The starting design is a 92-residue minibinder set against a NIPSNAP domain-containing protein from a marine sediment metagenome, or possibly a single domain of that protein. All structures and outcomes described here are predicted by computer, and none comes from a laboratory measurement.

Target sequence: MVVYMLTVWYPFNKAQEVTNIVSKYTTFPDFITKWRVFGTAAGKKGVKSYNLIYVQDDKTAEATAYIVRLQQEFTDAVDGYTYKVEILLSMSDMQKAQAVKL

Starting design: EIIFKSKKDFLRAIDETIKLAFSEFDRAAKYYSKKYGKDKKPTVIFFFKLEQSKDKKEKTITAKVNYLIVVIDKNGKLLEVFGLPTELIYKQ

The predicted pose of the binder on its target:
């Protein structure tokens, strides 16, 4: 199971436009097994949304392409919409990377 | 950085950049899995980040794609590191 963090920002006065697009997506491809959405305020930047996206191990390329294409729709439709998508590392992988000796 | 005047070409370039990053990860994973067997298999770590933003003043959309592949043997020795930062810009 691979976890993505999708971080999203949009102005407060664009929240309805974002919600309207979100309402179109009631299902996802089978390789996305869970999508958890959290929100907060980011001052003048408006809404900040944290999205944890759970993806099947062997489908990360397909999931990345799907996530980016979906976010392109929001970026095109909503002025001030920005996003970042990252693959999150496990604690085990982080510890291995931090232990690298050169 | 690469500048595109066609939105279609910009979107295709993003897709191709993602595919390249994942194909490099697949290459590294397959190579080291075959070379080292189960009990000596190195860890292949994939860092991936994509950011997209719009600049209303310049009428541009920028996509920044960063990936890094790190291969570490069972003892913590670095075997391979590579990645390629890419900046793609759609200018209307």
């Amino acid at each position: 199971m691979v976890v993505y963090m999708l971080t999203v920002w949009y102005p407060f006065n664009k929240a309805q436009e974002v919600t309207n697009i979100v309402s179109k997506y009631t299902t996802f491809p089978d390789f996305i097994t869970k999508w958890r959405v959290f929100g907060t305020a980011a001052g003048k930047k408006g809404v900040k949304s944290y999205n944890l996206i759970y993806v099947q191990d062997d489908k990360t390329a397909e999931a990345t392409a799907y996530i980016v294409r979906l976010q392109q729709e929001f970026t095109d439709a909503v002025d001030g919409y920005t996003y970042k998508v990252e693959i999150l590392l496990s604690m085990s992988d982080m510890q291995k990377a931090q232990a690298v000796k050169l | 950085e690469i500048i595109f005047k066609s939105k279609k070409d910009f979107l295709r370039a993003i897709d191709e950049t993602i595919k390249l990053a994942f194909s490099e990860f697949d290459r590294a994973a397959k190579y080291y899995s075959k070379k080292y067997g189960k009990d000596k298999k190195p860890t292949v770590i994939f860092f991936f980040k994509l950011e997209q933003s719009k600049d209303k003043k310049e009428k541009t959309i920028t996509a920044k794609v960063n990936y890094l592949i790190v291969v570490i043997d069972k003892n913590g020795k670095l075997l391979e590191v590579f990645g390629l930062p890419t900046e793609l810009i759609y200018k209307q």

The binder's second strand pairs with a target strand, with F48, L50 and Q52 making backbone hydrogen bonds to target I87, V85 and Y83. Alongside, its first helix lies against a target helix: K7 forms a salt bridge with target D76, L11 meets Q72, I18 rests on T64 and V68, and F22 covers T60, A61, T64 and I87. Binder T43, I45, I72 and L78 meet the target's C-terminal stretch, from L89 to L102. Each new design is made from the best one so far, called the parent, and compared with it.

The first design carries F22H and is expected to be a stronger binder than its parent. Histidine gives up phenylalanine's contact with target I87, but still lies against T60, A61 and T64 and now hydrogen-bonds to both threonines. A ring with polar nitrogens plausibly suits these hydroxyl-bearing residues better than a purely hydrocarbon one. Elsewhere, binder I45 reaches target D93, and binder G76 gains a backbone hydrogen bond with target K101. This design becomes the parent.

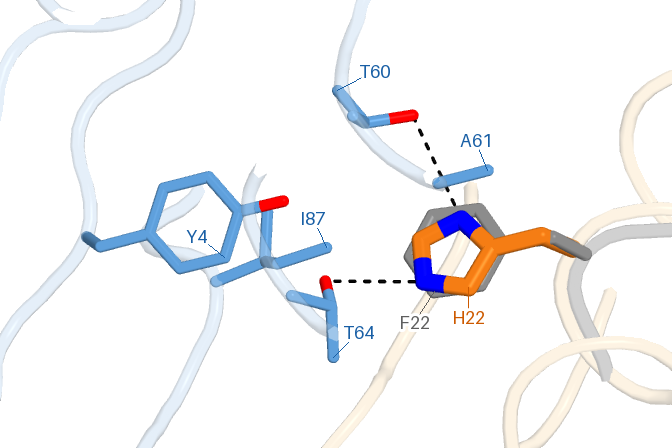
F22H beside target T60, A61, T64 and I87, with the old side chain gray, the new one orange and target residues blue. These views use one predicted model apiece and draw its polar contacts as dashes; the discussion ignores those that don't recur across predictions.

Combining L11S, I45K, F46L and K54S gives what is expected to be a weaker binder. S11 hardly reaches target Q72, and S54 loses the lysine's hold on target T75. K45 forms a salt bridge with target D93 but abandons the nonpolar contacts with L89 and A97, while L46 still meets I87. The new charge pair apparently does not repay the losses, though no single mutation can be blamed. The parent stays.

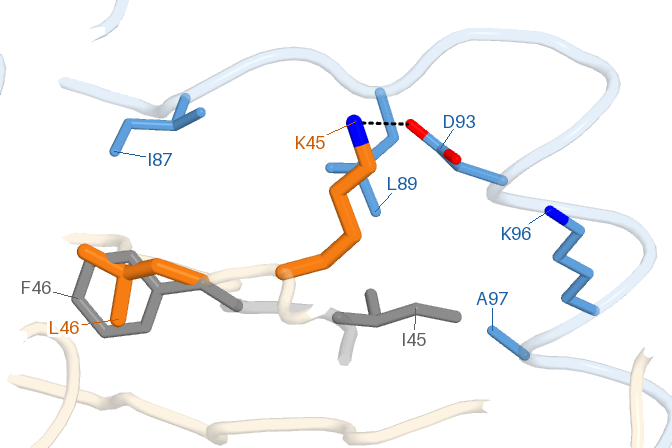
I45K and F46L with target I87, L89, D93, K96 and A97.

With F48Y, in the paired strand, the expected binding is much weaker, and the mutation is dropped. Tyrosine keeps the packing on target T64 and I87 and the backbone bond to I87, so its contacts do not explain so large a change. One possibility is that the added hydroxyl is costly to bury between the target's helix and strand without a partner.

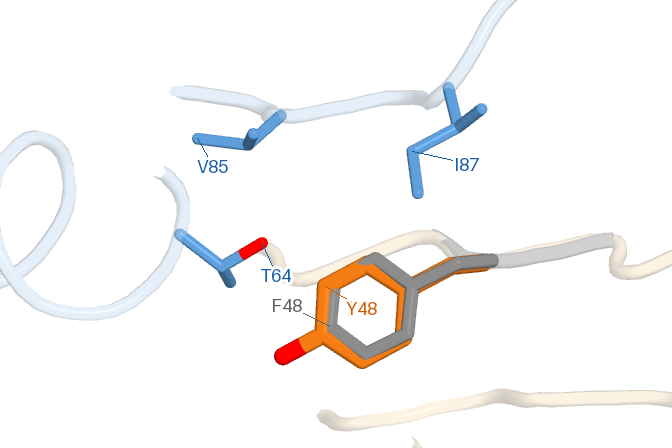
F48Y with target T64, V85 and I87.

H22R is expected to make a far weaker binder. The model cannot place this design on the target with confidence, so arginine's contacts are unknown. A long, charged, flexible side chain may be a poor substitute for the compact ring that fits against target T60, A61 and T64. Histidine is kept.

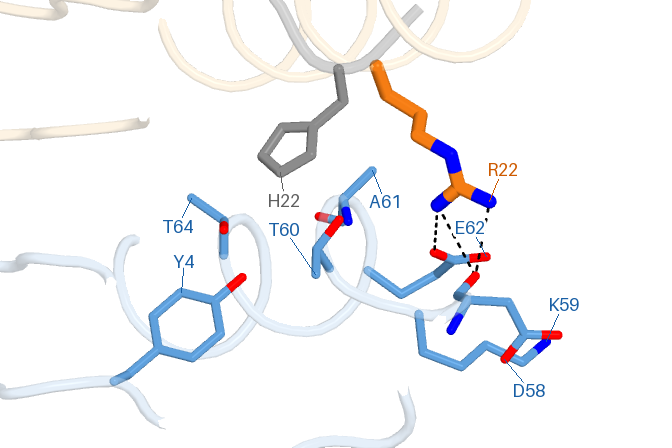
H22R near target K59, T60, A61, E62 and T64.

Next comes L78F, in a binder loop, for which the prediction is weaker binding. Phenylalanine rests on target V100 just as leucine does and adds no new partner. Meanwhile binder H22 loses its hydrogen bond to target T60, and binder I45 leaves target D93 and A97, suggesting that the larger ring shifts how the binder sits. Leucine remains.

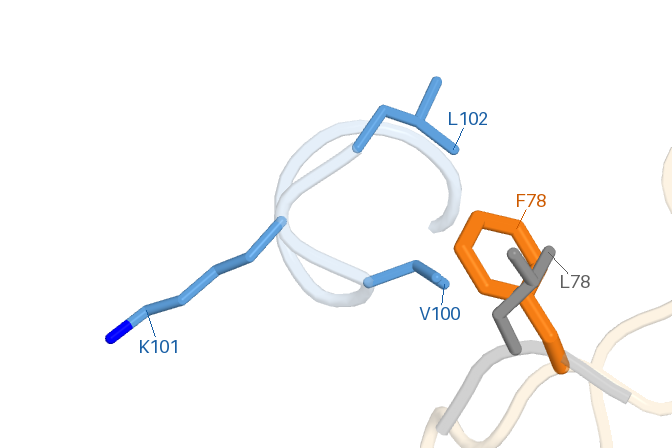
L78F with target V100, K101 and L102.

I14E, on the first helix, leaves the expected binding about the same. Isoleucine only grazes target V68, and glutamate only grazes V68, Q72 and Y83. Neither engages the target firmly, so the exchange seems to cost little and add little. The parent is unchanged.

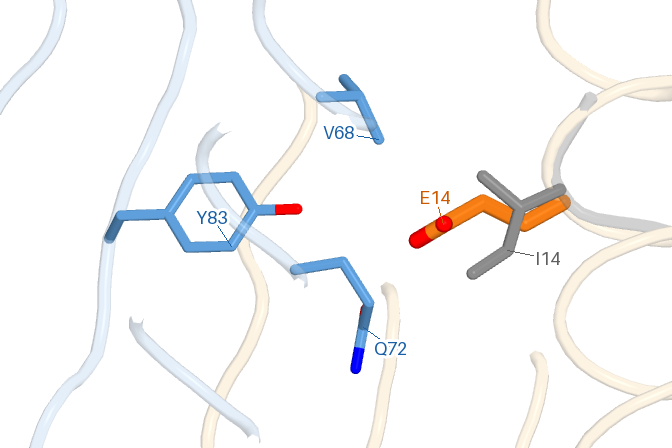
I14E with target V68, Q72 and Y83.

At the same position, I14R is expected to give a much stronger binder. Arginine packs against target V68 and hydrogen-bonds to Q72, where isoleucine made only a glancing contact. Its length and terminal hydrogen-bond donors probably let it reach the glutamine in a way that neither isoleucine nor glutamate can. The gain comes even though binder H22 loses its bond to target T60 and binder K54 stops packing on target T75. This is the new parent.

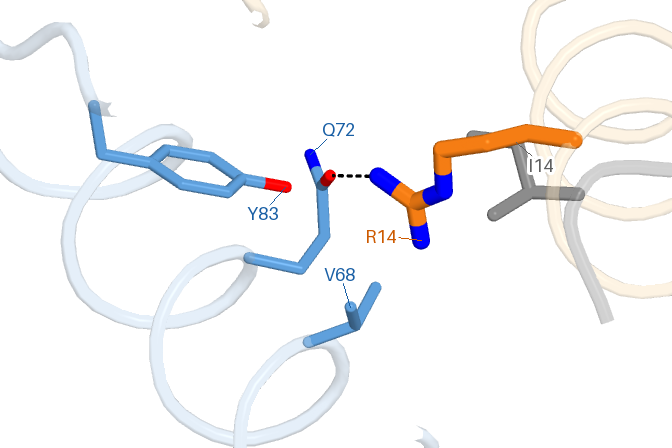
I14R with target V68, Q72 and Y83.

The reversion H22F is expected to be a weaker binder than this parent. Phenylalanine recovers the contact with target I87 but cannot hydrogen-bond to T64, and binder I18 also slips off T64. The predictions thus prefer histidine in two backgrounds, which supports the idea that its polar contact is worth more here than extra nonpolar packing. H22 stays.

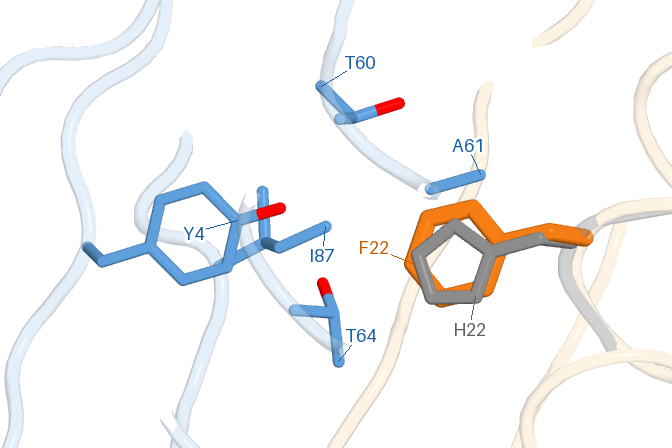
H22F with target T60, A61, T64 and I87.

A design with D15N, F48L, L50S and Q52V is expected to bind far more weakly and is set aside. No reliable placement emerges for it. In the parent, D15 hardly meets the target, but the other positions lie along the paired strand: F48 packs on target T64 and I87, L50 on V68 and Y83, and Q52 hydrogen-bonds to Q72 and Y83. Shrinking these side chains together probably removes much of the pairing's support, though their separate effects are unknown.

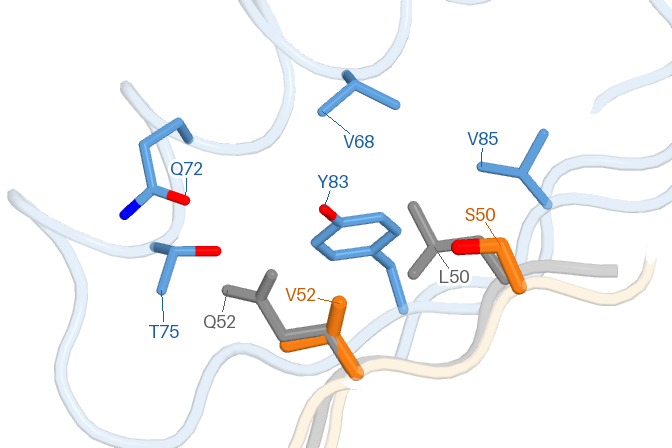
Q52V and L50S, overlaid on the parent's pose, with target V68, Q72, T75, Y83 and V85.

F25H, I45L, K49S and K54R together yield what is expected to be a stronger binder. R54 forms a salt bridge with target D79, replacing the lysine's contact with T82 and its hydrogen bonds to the backbone of T75 and V78. L45 keeps target D93 and A97 but loses L89, S49 gives up the packing on target K84 and E86, and position 25 has no lasting target contact before or after. The salt bridge is a plausible source of the gain, but it is not tested alone. All four mutations pass into the new parent.

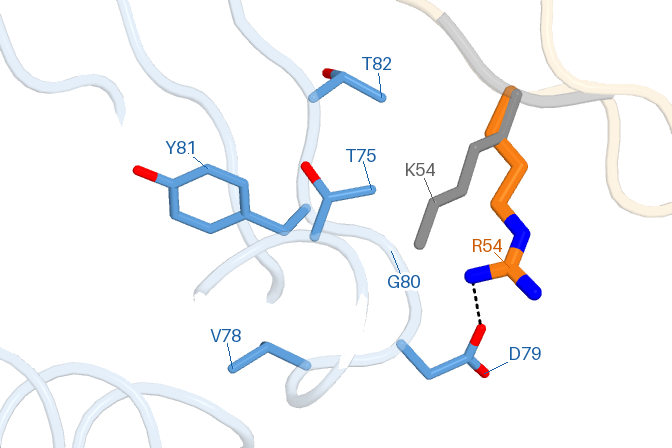
K54R with target T75, V78, D79 and T82.

On its own, F46L is expected to weaken binding. Phenylalanine packs against target I87, whereas the smaller leucine only brushes I87 and L89. The broad ring appears to cover this nonpolar part of the target better, and it is retained.

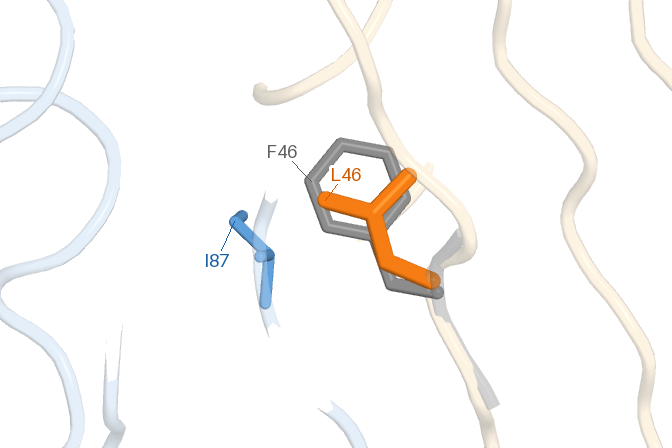
F46L with target I87.

V81L, in the binder's fourth strand, makes no appreciable difference to the expected binding. Neither side chain has a consistent contact with the target, which fits the neutral result. The mutation is not carried forward.

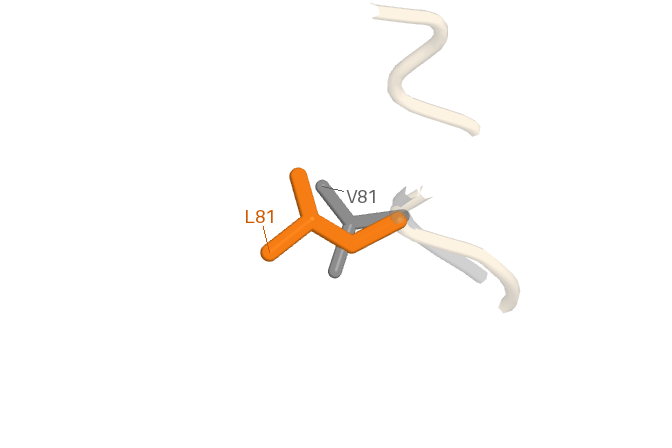
V81L, with no target residue near enough to be drawn.

The design bearing R14E, H22V, R54K and I72V is expected to be a far weaker binder. Its position on the target is too uncertain for new contacts to be read. The mutations replace side chains that hydrogen-bond to target Q72 and T64, pair with D79, and pack on K96 and V100. Disturbing so many parts of the interface at once could account for the drop, but the blame cannot be divided. The parent stands.

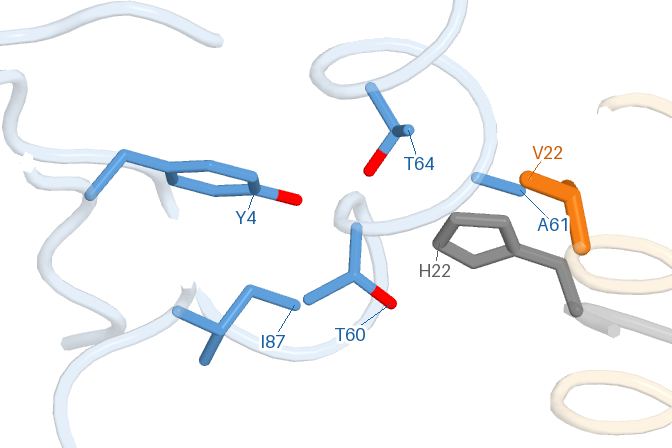
H22V with target T60, A61, T64 and I87.

For A63T, in the binder's third strand, the expected binding is essentially unchanged. Neither residue holds a contact with the target. Binder Q52 moves a hydrogen bond from target Y83 to T75, and binder R54 gains bonds to the backbone of target T75 and V78, with no evident net benefit. Alanine is kept.

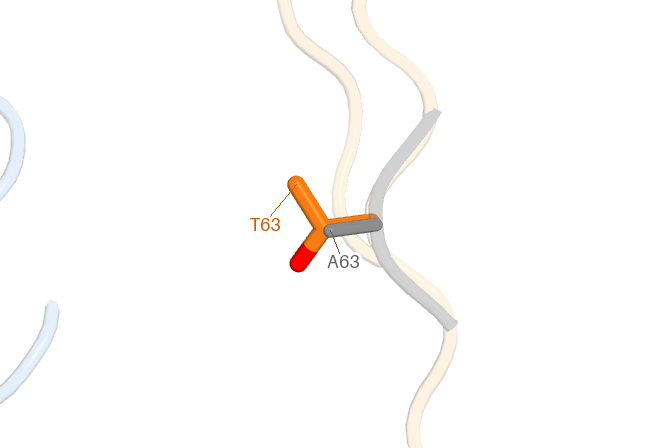
A63T, with no target residue in range of the close-up.

K7R is expected to be neither a stronger nor a weaker binder. Arginine makes the same salt bridge with target D76 as lysine, so either positive side chain seems to serve. The parent keeps its lysine.

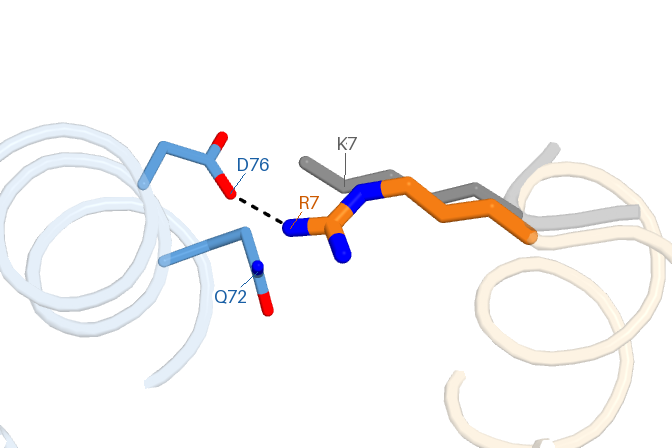
K7R with target Q72 and D76.

Introducing H22Y, T43Q, L50Y and I72V produces what is expected to be a much weaker binder. Y22 retains histidine's contacts, including the hydrogen bond to target T64, and Q43 adds a hydrogen bond to target K96. However, Y50 no longer packs on target V68, while V72 loses K96 and scarcely reaches V100. The backbone bond from binder G76 to target K101 also disappears. Lost packing may outweigh the new hydrogen bond, although the mutations cannot be judged separately. None is adopted.

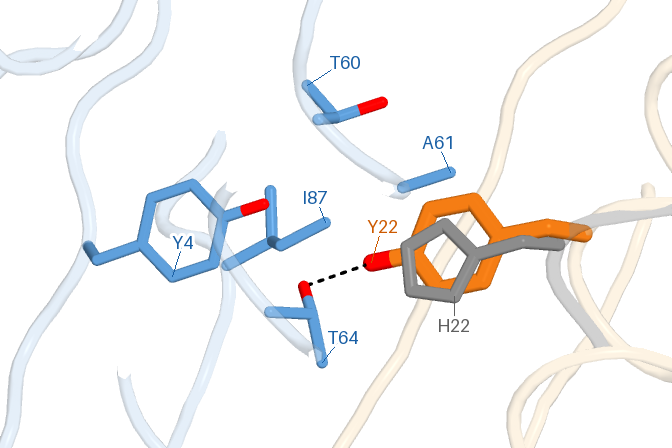
H22Y with target T60, A61, T64 and I87.

L78Y gives a design expected to bind more weakly than the parent. Leucine here touches both target V100 and L102, and tyrosine keeps only V100. Binder T43 also stops packing on target K96, and the bond between binder G76 and target K101 is lost. Taken with L78F, this suggests that an aromatic ring fits the target's tail less well than leucine, which stays.

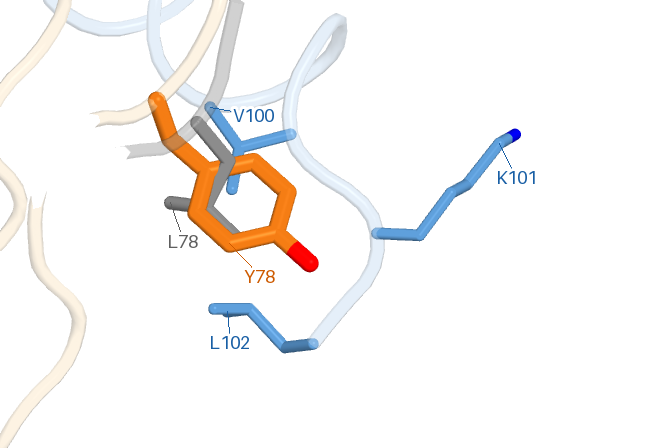
L78Y with target V100, K101 and L102.

Reverting with R14I is expected to give a weaker binder. The hydrogen bond to target Q72 vanishes, and isoleucine only skims V68 and Q72. This agrees with the earlier inference that arginine's reach and polar tip matter here, and R14 is retained.

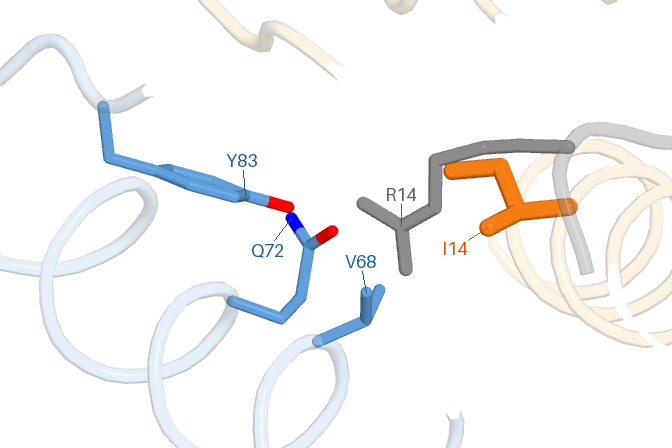
R14I with target V68, Q72 and Y83.

With I18L, the expected binding is about level with the parent's. Leucine packs on target T64 and V68 as isoleucine does, and binder H22 regains its hydrogen bond to target T60 without a clear benefit. The site seems to accept either aliphatic shape, and the parent is left as it is.

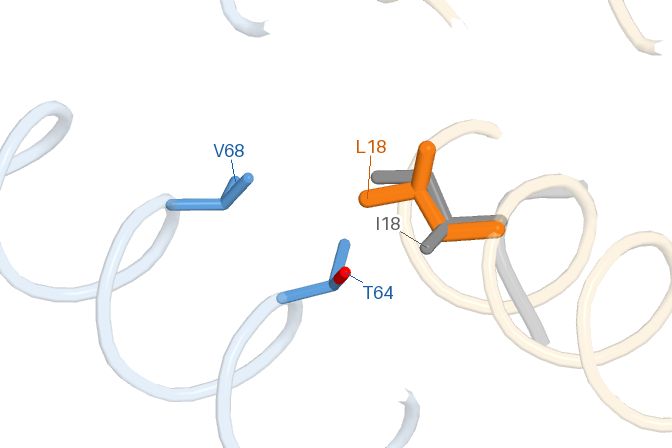
I18L with target T64 and V68.

The best design overall therefore carries I14R, F22H, F25H, I45L, K49S and K54R. It is expected to be a much stronger binder than the starting design, and its interface is modelled with confidence.

Final design: EIIFKSKKDFLRARDETIKLAHSEHDRAAKYYSKKYGKDKKPTVLFFFSLEQSRDKKEKTITAKVNYLIVVIDKNGKLLEVFGLPTELIYKQ

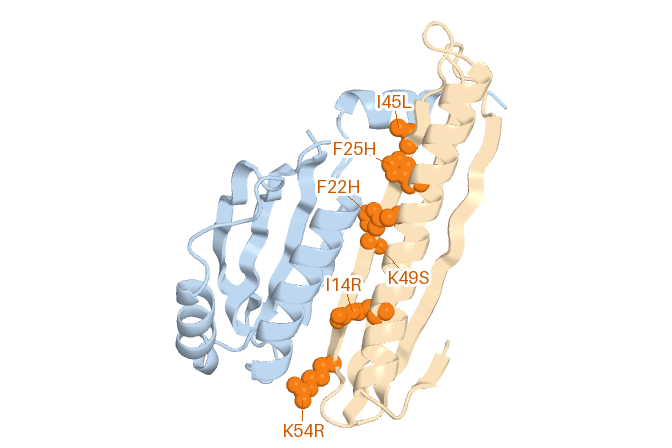
The final complex, with the target pale blue, the binder pale orange and the side chains that differ from the start as orange spheres.

Against this target, the predictions favor a binder strand paired with target Y83, V85 and I87, with phenylalanine at binder positions 46 and 48 to cover I87. Binder L50 and Q52 complete that pairing, though they are changed only in groups. On the binder's helix, the best-supported choices are arginine at 14, reaching target Q72, and histidine at 22, packing and hydrogen-bonding at target T64. Lysine or arginine serves at 7, opposite target D76, and isoleucine or leucine at 18, over T64 and V68. Leucine is favored at binder 78 against the target's tail, and arginine at 54 opposite target D79 is a reasonable but less certain choice.

The predictions argue against tyrosine at binder position 48, arginine at 22, leucine at 46, phenylalanine or tyrosine at 78, and shrinking several side chains of the paired strand together. Small substitutions away from the interface, as at binder positions 63 and 81, bring no predicted gain.